Designing a Minibinder Against a Bacterial Luciferase-Like Protein

The target is a luciferase-like domain-containing protein from bacteria.

Target sequence: MKIGVFATFMSPQATPQMISDFGRRAEGMGIESIWMGEHVALFDRNTYGYPGTKDGRIPVPDGGGMLDVVATFGFLAAATTKLRLGTGVALVPQRNPIYTAKEMCTLDWLTDGRIDFGIGVGWNKEEVEACGYRWEDRGQRCDEFLEVMRRLWTEPVVDFAGKWVKFETMRLDPKPIQKPHVPIIVGGYADAAFRRAVRFGAGWYGFNLDPERTKGMLAKLDDAFAKAGRKRGKDFEIIITPPMGASADSLKAYADLGVDRLVVMLGSQRAEKVTPRLAEIETLVKQAA

Starting minibinder sequence: SEEERKRRREEMMKMMEKMMQEFMEQMKKRGDDDDVQDSAYVFMVILMNNVFDDFDDDDLLDF

Here is the predicted structure of the unmutated complex.
Amino acid sequence: MKIGVFATFMSPQATPQMISDFGRRAEGMGIESIWMGEHVALFDRNTYGYPGTKDGRIPVPDGGGMLDVVATFGFLAAATTKLRLGTGVALVPQRNPIYTAKEMCTLDWLTDGRIDFGIGVGWNKEEVEACGYRWEDRGQRCDEFLEVMRRLWTEPVVDFAGKWVKFETMRLDPKPIQKPHVPIIVGGYADAAFRRAVRFGAGWYGFNLDPERTKGMLAKLDDAFAKAGRKRGKDFEIIITPPMGASADSLKAYADLGVDRLVVMLGSQRAEKVTPRLAEIETLVKQAA
Amino acid sequence: SEEERKRRREEMMKMMEKMMQEFMEQMKKRGDDDDVQDSAYVFMVILMNNVFDDFDDDDLLDF
């Protein structure tokens, strides 16, 4: 089982030097991947509220902001040679699929095939709509966008006539270094996410899952494969971020479930906290070997 | 139905609140008290990416 890190680079703590040094240090410690989540914008209030808040307002620290995943991975690509870079997750239905396909191809080229394209549908109606996309059809639109990107990554010239995307004779180059294309890693707990993983995925990503919850989710994933008349292949990757505070004692439990990659949370980005946390993660790398 | 979607949403909000409490407790146990609020914010928005995907009933929403 391989060990990655879920690193939430945010201003002001994640300086350019902190990010590049973190990438080099993580790679030198045998950490196999860095993963980042995506939010292009957040909102003080939203339609569905924020969990655990007294007034339904976002609990934002002053001056804090998540960095863009694509731009940050371009920066990290220059500082690293072996480290995989995973989107955990890119919010496909609020992004133009042609731009997204080009960005993933470019990152894959710049990294010589080290990109994992983790995808989800998103939860934030206001963000989806502000990006210019309809909220209500985000799942079906996600599926069409993934098909557009998969065809642009694999076919020299593409004609496409879908509900949201229409074009003729498009060429998108370069093609991904990875074959047949950049691995699509589907995130989410929903039945629709499991169906999407069966249809498009080279893997499935589960965030904040202990071994018992992981077992339950894998049963649902295998049911989705069975309903499609298929069996989950050995090359289909299971990627899990455990809850914060997961011990080395849990590594065997995840391995016995068939988890391929365990992506542990970094936590604090303060310099005095990052160094000891990386040492803890390095211990997990050695014990998982 | 809209009532079923509302009920499922409420259940998921409660589940996420519990997961956030567990996360904050772990941060405190690790001696990361100064960072709990910043880390909880990022944890919440990433967690929501995984949970609210359950409300994507797109086969019924596209007319």

Every structure and every effect described here is computed, with the effects read from interface scores and not from experiment.

Q: Take the starting design as the baseline. Tag the mutant with phenylalanine in place of Tyr41 with one of: better, worse, tie.

A: Better, by prediction, and it becomes the new baseline. Position 41 lies on the binder's second helix, where tyrosine packs on the target's Met10, Leu42, Ile58, Val60 and Pro61. Phenylalanine keeps all five and adds the target's Pro59. A likely reason is that tyrosine's hydroxyl has no hydrogen-bond partner in this greasy setting, so little is lost with it.

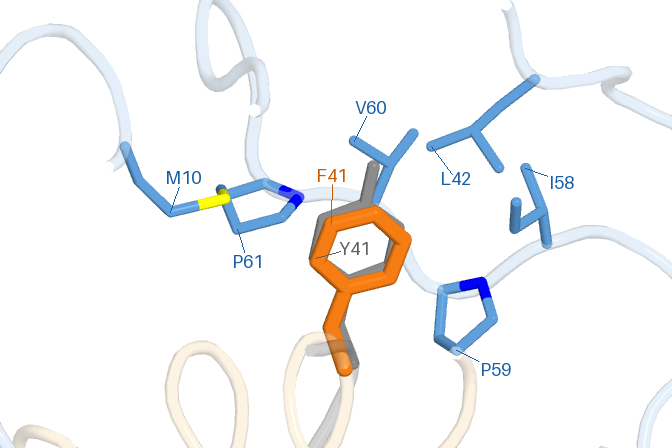
Phenylalanine in place of Tyr41, with the old side chain gray, the new one orange and the target's Met10, Leu42, Ile58, Pro59, Val60 and Pro61 blue. Only one of the repeated predictions is pictured each time, with dashes for its possible hydrogen bonds; the text goes by what most predictions agree on, which may be fewer bonds.

Q: Classify the effect of tyrosine in place of Phe43 on interface affinity: enhancing, neutral, or detrimental?

A: Detrimental, the model predicts, so the baseline stays. Phe43, also on helix 2, packs on the target's Phe207, Asn208 and Met265. Tyrosine holds all three and even gains a hydrogen bond to Asn208. Perhaps the added polar group costs more to bury than that bond repays.

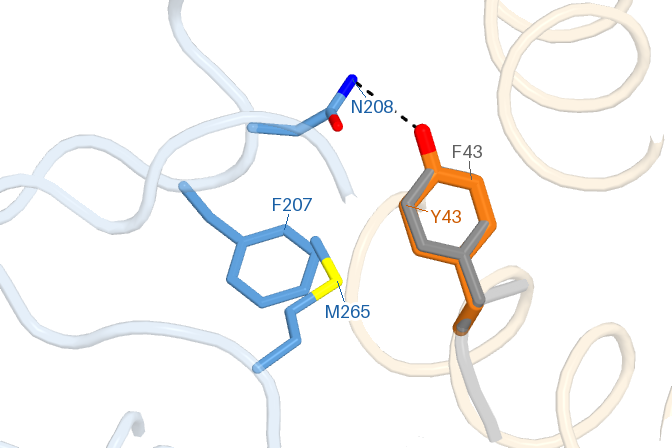
Tyrosine in place of Phe43, with the target's Phe207, Asn208 and Met265.

Q: True or false: isoleucine in place of Leu61 would cost the binder some of its binding to the target.

A: False; predicted binding is about the same, and the baseline stays. Leu61 sits in the binder's closing loop with no steady target contact, and isoleucine only grazes the target's Glu136. Elsewhere, the binder's Asn49 side chain gains a hydrogen bond to the backbone of the target's Glu38, while Phe41 loses Pro59. A residue this loosely engaged probably has little to give or lose.

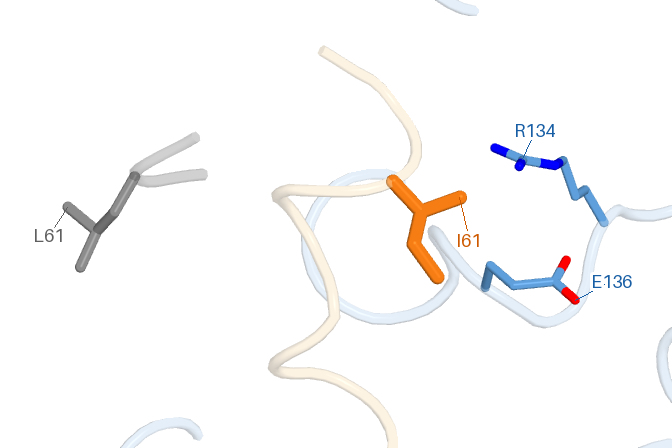
Isoleucine in place of Leu61, the old binder laid onto the new pose, with the target's Arg134 and Glu136.

Q: Any binding penalty from a double mutant with alanine in place of Glu17 and aspartate in place of Leu47?

A: Yes, a large predicted penalty, and the baseline stays. In the baseline, Glu17 on helix 1 packs on the target's Pro51, and Leu47 on helix 2 packs on its Phe207. The mutant's pose is too uncertain for new contacts to be read. A charged aspartate is a poor match for Phe207, which may explain much of the loss, but the two edits are not tested apart.

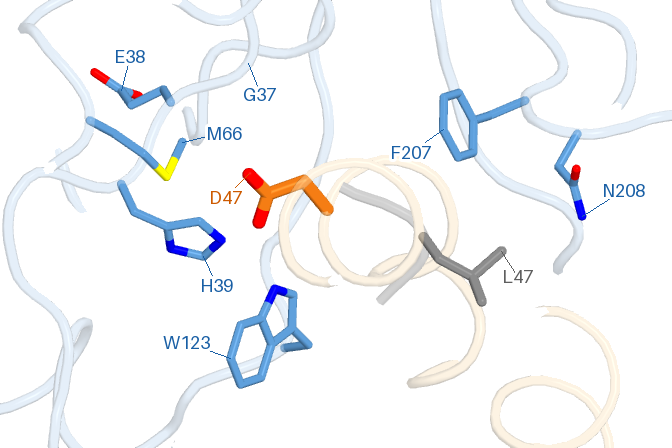
Aspartate in place of Leu47, the variant laid onto the earlier design's pose, with the target's Gly37, Glu38, His39, Met66, Trp123, Phe207 and Asn208.

Q: If we make a triple mutant, with threonine in place of Met19, leucine in place of Gln26 and leucine in place of Phe52, do we lose affinity?

A: Yes, predicted affinity falls a long way, and the baseline stays. On helix 1, Met19 makes only faint contact with the target's Asn208 and Arg213, while Gln26 packs on Met244 and Gly245. In the loop after helix 2, Phe52 packs on the target's Trp123 and Trp135. The new pose is not reliable enough to interpret. Losing an aromatic ring beside two tryptophans may hurt, though no single edit can be blamed.

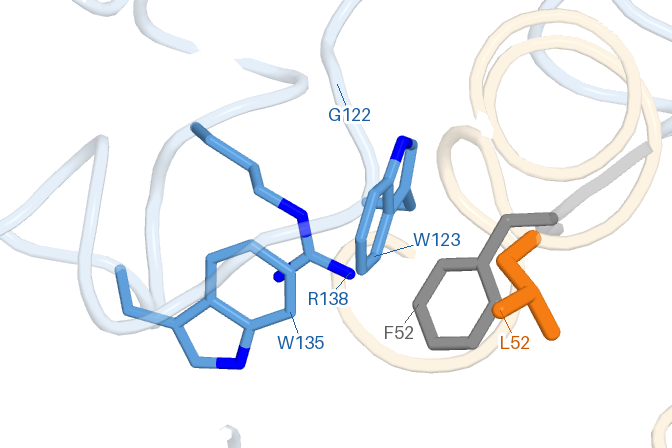
Leucine in place of Phe52, with the target's Gly122, Trp123, Trp135 and Arg138.

Q: Verdict on alanine in place of Gln26 together with valine in place of Leu47?

A: Detrimental, by prediction; the baseline stays. Alanine keeps position 26 on the target's Met244 but gives up Gly245, and valine still packs on Phe207. Nearby, three binder residues each lose a target contact: Met13 leaves Tyr50, Glu17 leaves Pro51 and Val45 leaves Met66. Asn49 gains Leu91 and a hydrogen bond to Glu38's backbone. Both new side chains are smaller, so the interface is probably less well filled, but the pair's effects cannot be separated.

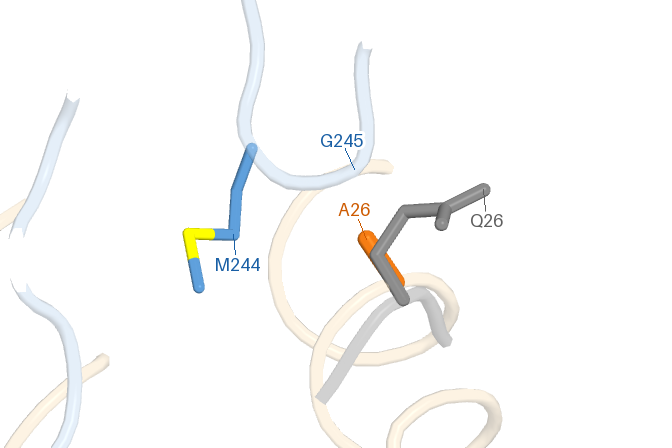
Alanine in place of Gln26, with the target's Met244 and Gly245.

Q: Tag the mutant with arginine in place of Val45 with one of: better, worse, tie.

A: Worse, and by a large predicted margin; the baseline stays. Val45, on helix 2, packs on the target's His39, Met66 and Trp123, and its backbone hydrogen-bonds to His39 and Trp123. With arginine, the model settles on no trustworthy pose. A long, charged side chain is probably a poor substitute for a compact greasy one here.

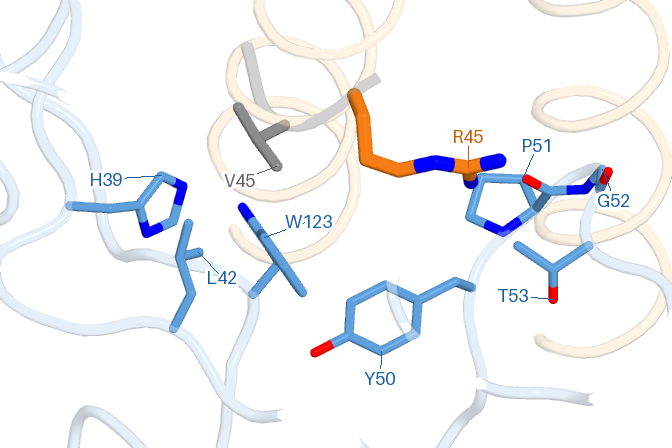
Arginine in place of Val45, the variant laid onto the earlier design's pose, with the target's His39, Leu42, Tyr50, Pro51, Gly52, Thr53 and Trp123.

Q: Classify the effect of three leucines, in place of Arg9, Asp38 and Val45, on interface affinity: enhancing, neutral, or detrimental?

A: Enhancing, by prediction, and this triple mutant is the new baseline. On helix 1, Leu9 keeps Arg9's packing on the target's Tyr48. On helix 2, Leu38 packs on Val60 where Asp38 met Pro61. Leu45 keeps His39 and gains Leu42 and Tyr50, but gives up Met66, Trp123 and the backbone hydrogen bonds. Greasy side chains plausibly suit these neighbors better than charged ones at 9 and 38, but the gain belongs to the trio.

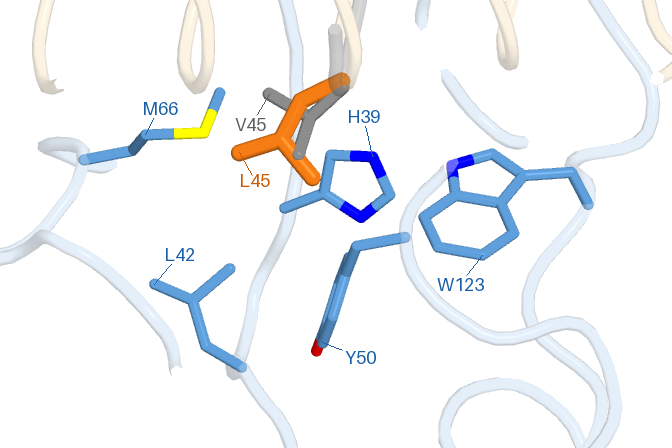
Leucine in place of Val45, with the target's His39, Leu42, Tyr50, Met66 and Trp123.

Q: True or false: threonine in place of Met13 plus tryptophan in place of Asn50 would cost the binder some of its binding to the target.

A: True, binding is predicted to drop, and the baseline stays. On helix 1, Met13 packs on the target's Tyr48 and Pro51; threonine holds neither steadily. On helix 2, tryptophan keeps Asn50's contacts with Tyr205 and Phe207 and spreads over Gly88, Val89, Gly187, Gly188, Tyr189 and Gly206. The binder's Leu9 also lets go of Tyr48. Losing methionine's packing may outweigh the tryptophan's new contacts, but the pair leaves this open.

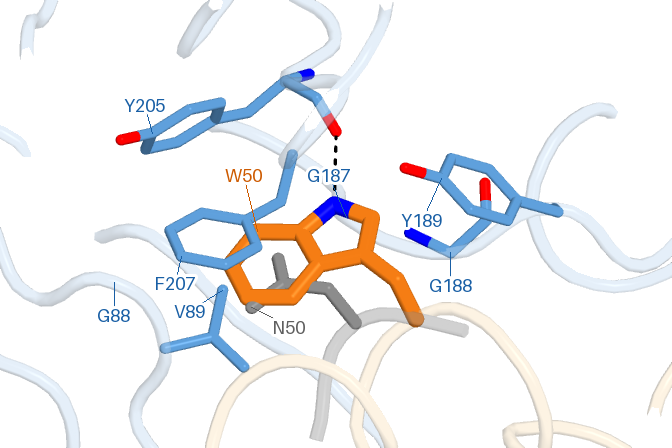
Tryptophan in place of Asn50, with the target's Gly88, Val89, Gly187, Gly188, Tyr189, Tyr205 and Phe207.

Q: Any binding penalty from leucine in place of Arg30, tyrosine in place of Phe41 and arginine in place of Leu47, made together?

A: Yes, a severe one is predicted, and the baseline stays. Arg30, at the end of helix 1, forms a salt bridge with the target's Glu280. Phe41 packs on Leu42, Tyr50, Ile58, Pro59 and Val60, and Leu47 on Phe207. No dependable pose emerges for the mutant. The edits remove one charge pair and put a new charge beside Phe207, a likely source of trouble, though their shares are unknown.

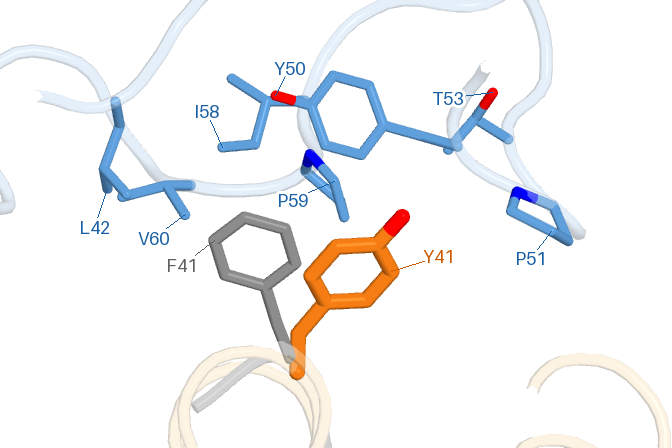
Tyrosine in place of Phe41, with the target's Leu42, Tyr50, Pro51, Thr53, Ile58, Pro59 and Val60.

Q: If we make the mutant with tyrosine in place of Met48, do we lose affinity?

A: Yes, the predicted loss is large, and the baseline stays. Met48, on helix 2, packs on the target's Pro51 and Trp123; tyrosine keeps only Trp123. The binder's Met16 also loses Pro51, and Asn49 loses its hydrogen bond to Glu38's backbone. A bulky, rigid ring probably fits less well here than methionine's flexible chain.

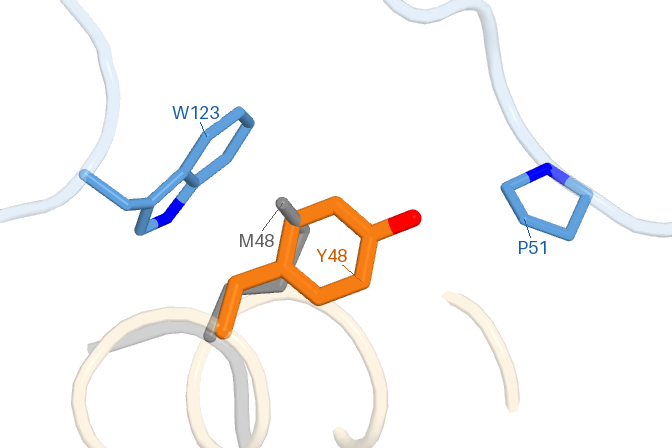
Tyrosine in place of Met48, with the target's Pro51 and Trp123.

Q: Verdict on phenylalanine in place of Asn50 together with aspartate in place of Leu60?

A: Beneficial, by prediction, and the double mutant becomes the baseline. Phe50 keeps the target's Tyr205 and Phe207 and adds packing on Gly88, Val89, Gly187 and Tyr189. In the closing loop, Leu60 packs on the acidic Glu136 and Asp137, whereas Asp60 forms a salt bridge with Arg195. The binder's Asp54 also gains one with Arg138. More aromatic packing and better-matched charge may both help; the pair does not say which matters more.

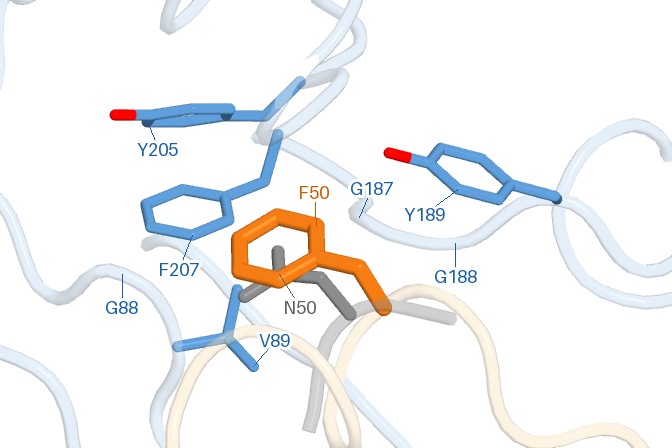
Phenylalanine in place of Asn50, with the target's Gly88, Val89, Gly187, Gly188, Tyr189, Tyr205 and Phe207.

Q: Tag the mutant with glutamate in place of Met19 with one of: better, worse, tie.

A: Tie, by prediction, so the baseline stays. Met19, on helix 1, has only faint contact with the target's Asn208 and Arg213. Glutamate hydrogen-bonds to the first and forms a salt bridge with the second. Meanwhile the binder's Asp54 loses its salt bridge with Arg138, and Asn49 its hydrogen bond to Trp123. Those losses may cancel the local gain.

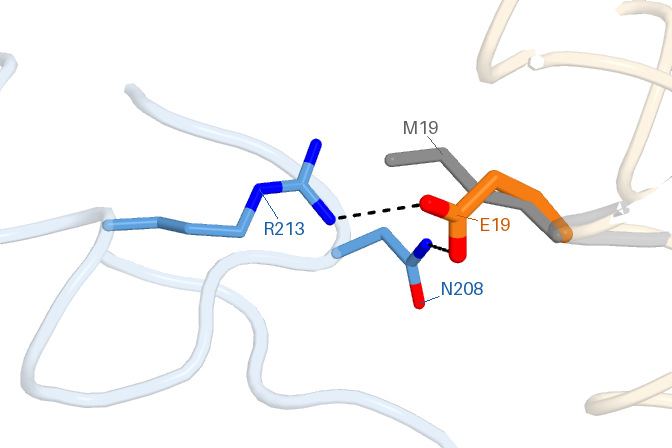
Glutamate in place of Met19, with the target's Asn208 and Arg213.

Q: Classify the effect of alanine in place of Leu45, asparagine in place of Ile46 and serine in place of Asp57 on interface affinity: enhancing, neutral, or detrimental?

A: Neutral, the model predicts, and the baseline stays. On helix 2, Ala45 keeps the backbone hydrogen bond to the target's His39 but loses the packing on His39, Leu42 and Tyr50. Asn46 keeps Phe6 and Phe207, drops Gly37 and gains a hydrogen bond to Thr8. In the loop, position 57 touches Glu136 and Arg138 only lightly either way. The contacts do not settle why the sum comes out even.

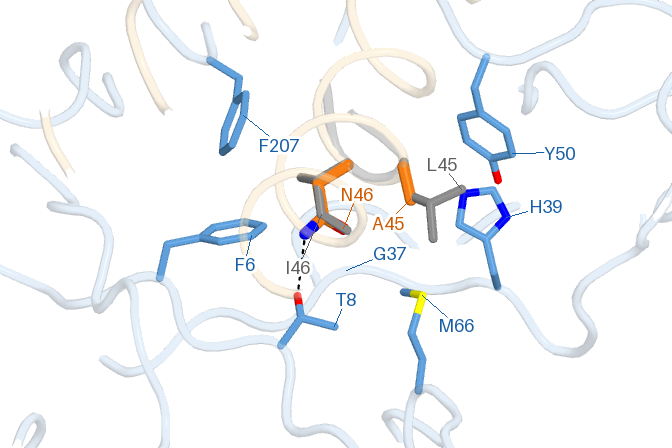
Asparagine in place of Ile46 and alanine in place of Leu45, with the target's Phe6, Thr8, Gly37, His39, Tyr50, Met66 and Phe207.

Q: True or false: serine in place of Met16, valine in place of Arg30 and glutamate in place of Asp32 would together cost the binder some of its binding to the target.

A: True, binding is predicted to weaken, and the baseline stays. Ser16, on helix 1, still packs on the target's Pro51. Val30 has no steady contact, where Arg30 packs on Met244 and Arg277 and forms a salt bridge with Glu280. At the start of helix 2, Glu32 still packs on Lys273 but loses Asp32's salt bridge with it. Two missing charge pairs are a likely cause, though the edits are not separated.

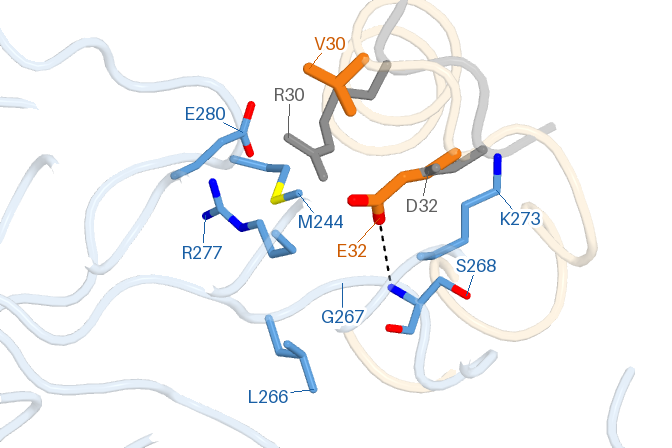
Glutamate in place of Asp32 and valine in place of Arg30, with the target's Met244, Leu266, Gly267, Ser268, Lys273, Arg277 and Glu280.

The best design overall is the double mutant with Phe50 and Asp60, which also carries Leu9, Leu38, Phe41 and Leu45. It is predicted to bind far better than the starting design.

Final minibinder sequence: SEEERKRRLEEMMKMMEKMMQEFMEQMKKRGDDDDVQLSAFVFMLILMNFVFDDFDDDDDLDF

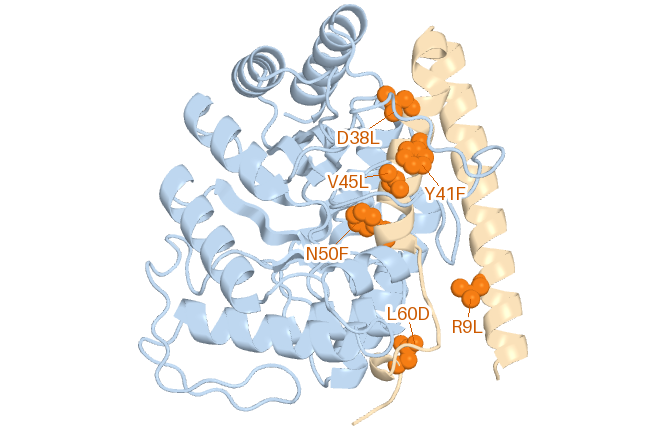
The whole final complex, target pale blue and binder pale orange, with the side chains that differ from the start as orange spheres.

Q: What does this target want from a binder?

A: The predictions favor a greasy second helix. Position 41 wants phenylalanine, set among the target's Leu42, Ile58, Pro59 and Val60, and position 43 prefers phenylalanine to tyrosine beside Phe207 and Met265. Position 48 wants methionine against Pro51 and Trp123, not tyrosine. Position 45 should avoid arginine; leucine arrives in a winning trio, yet alanine is tolerated in a neutral one. Leucine at 47 looks worth keeping near Phe207, since every mutant that changes it does worse, always alongside other edits. Phenylalanine at 50 comes with a gain and tryptophan with a loss, each in a pair.

Charge belongs at the edges, matched to its partner. Arg30 faces Glu280, Asp32 faces Lys273, and Asp60 faces Arg195; the evidence for each comes from combined edits. A new salt bridge is no guarantee of a gain, as glutamate at 19 shows. What to avoid, on these predictions, is charge in the greasy center, polar groups added for a single hydrogen bond, and the loss of well-packed side chains such as Met13 or Phe52, though those two are tested only in combination.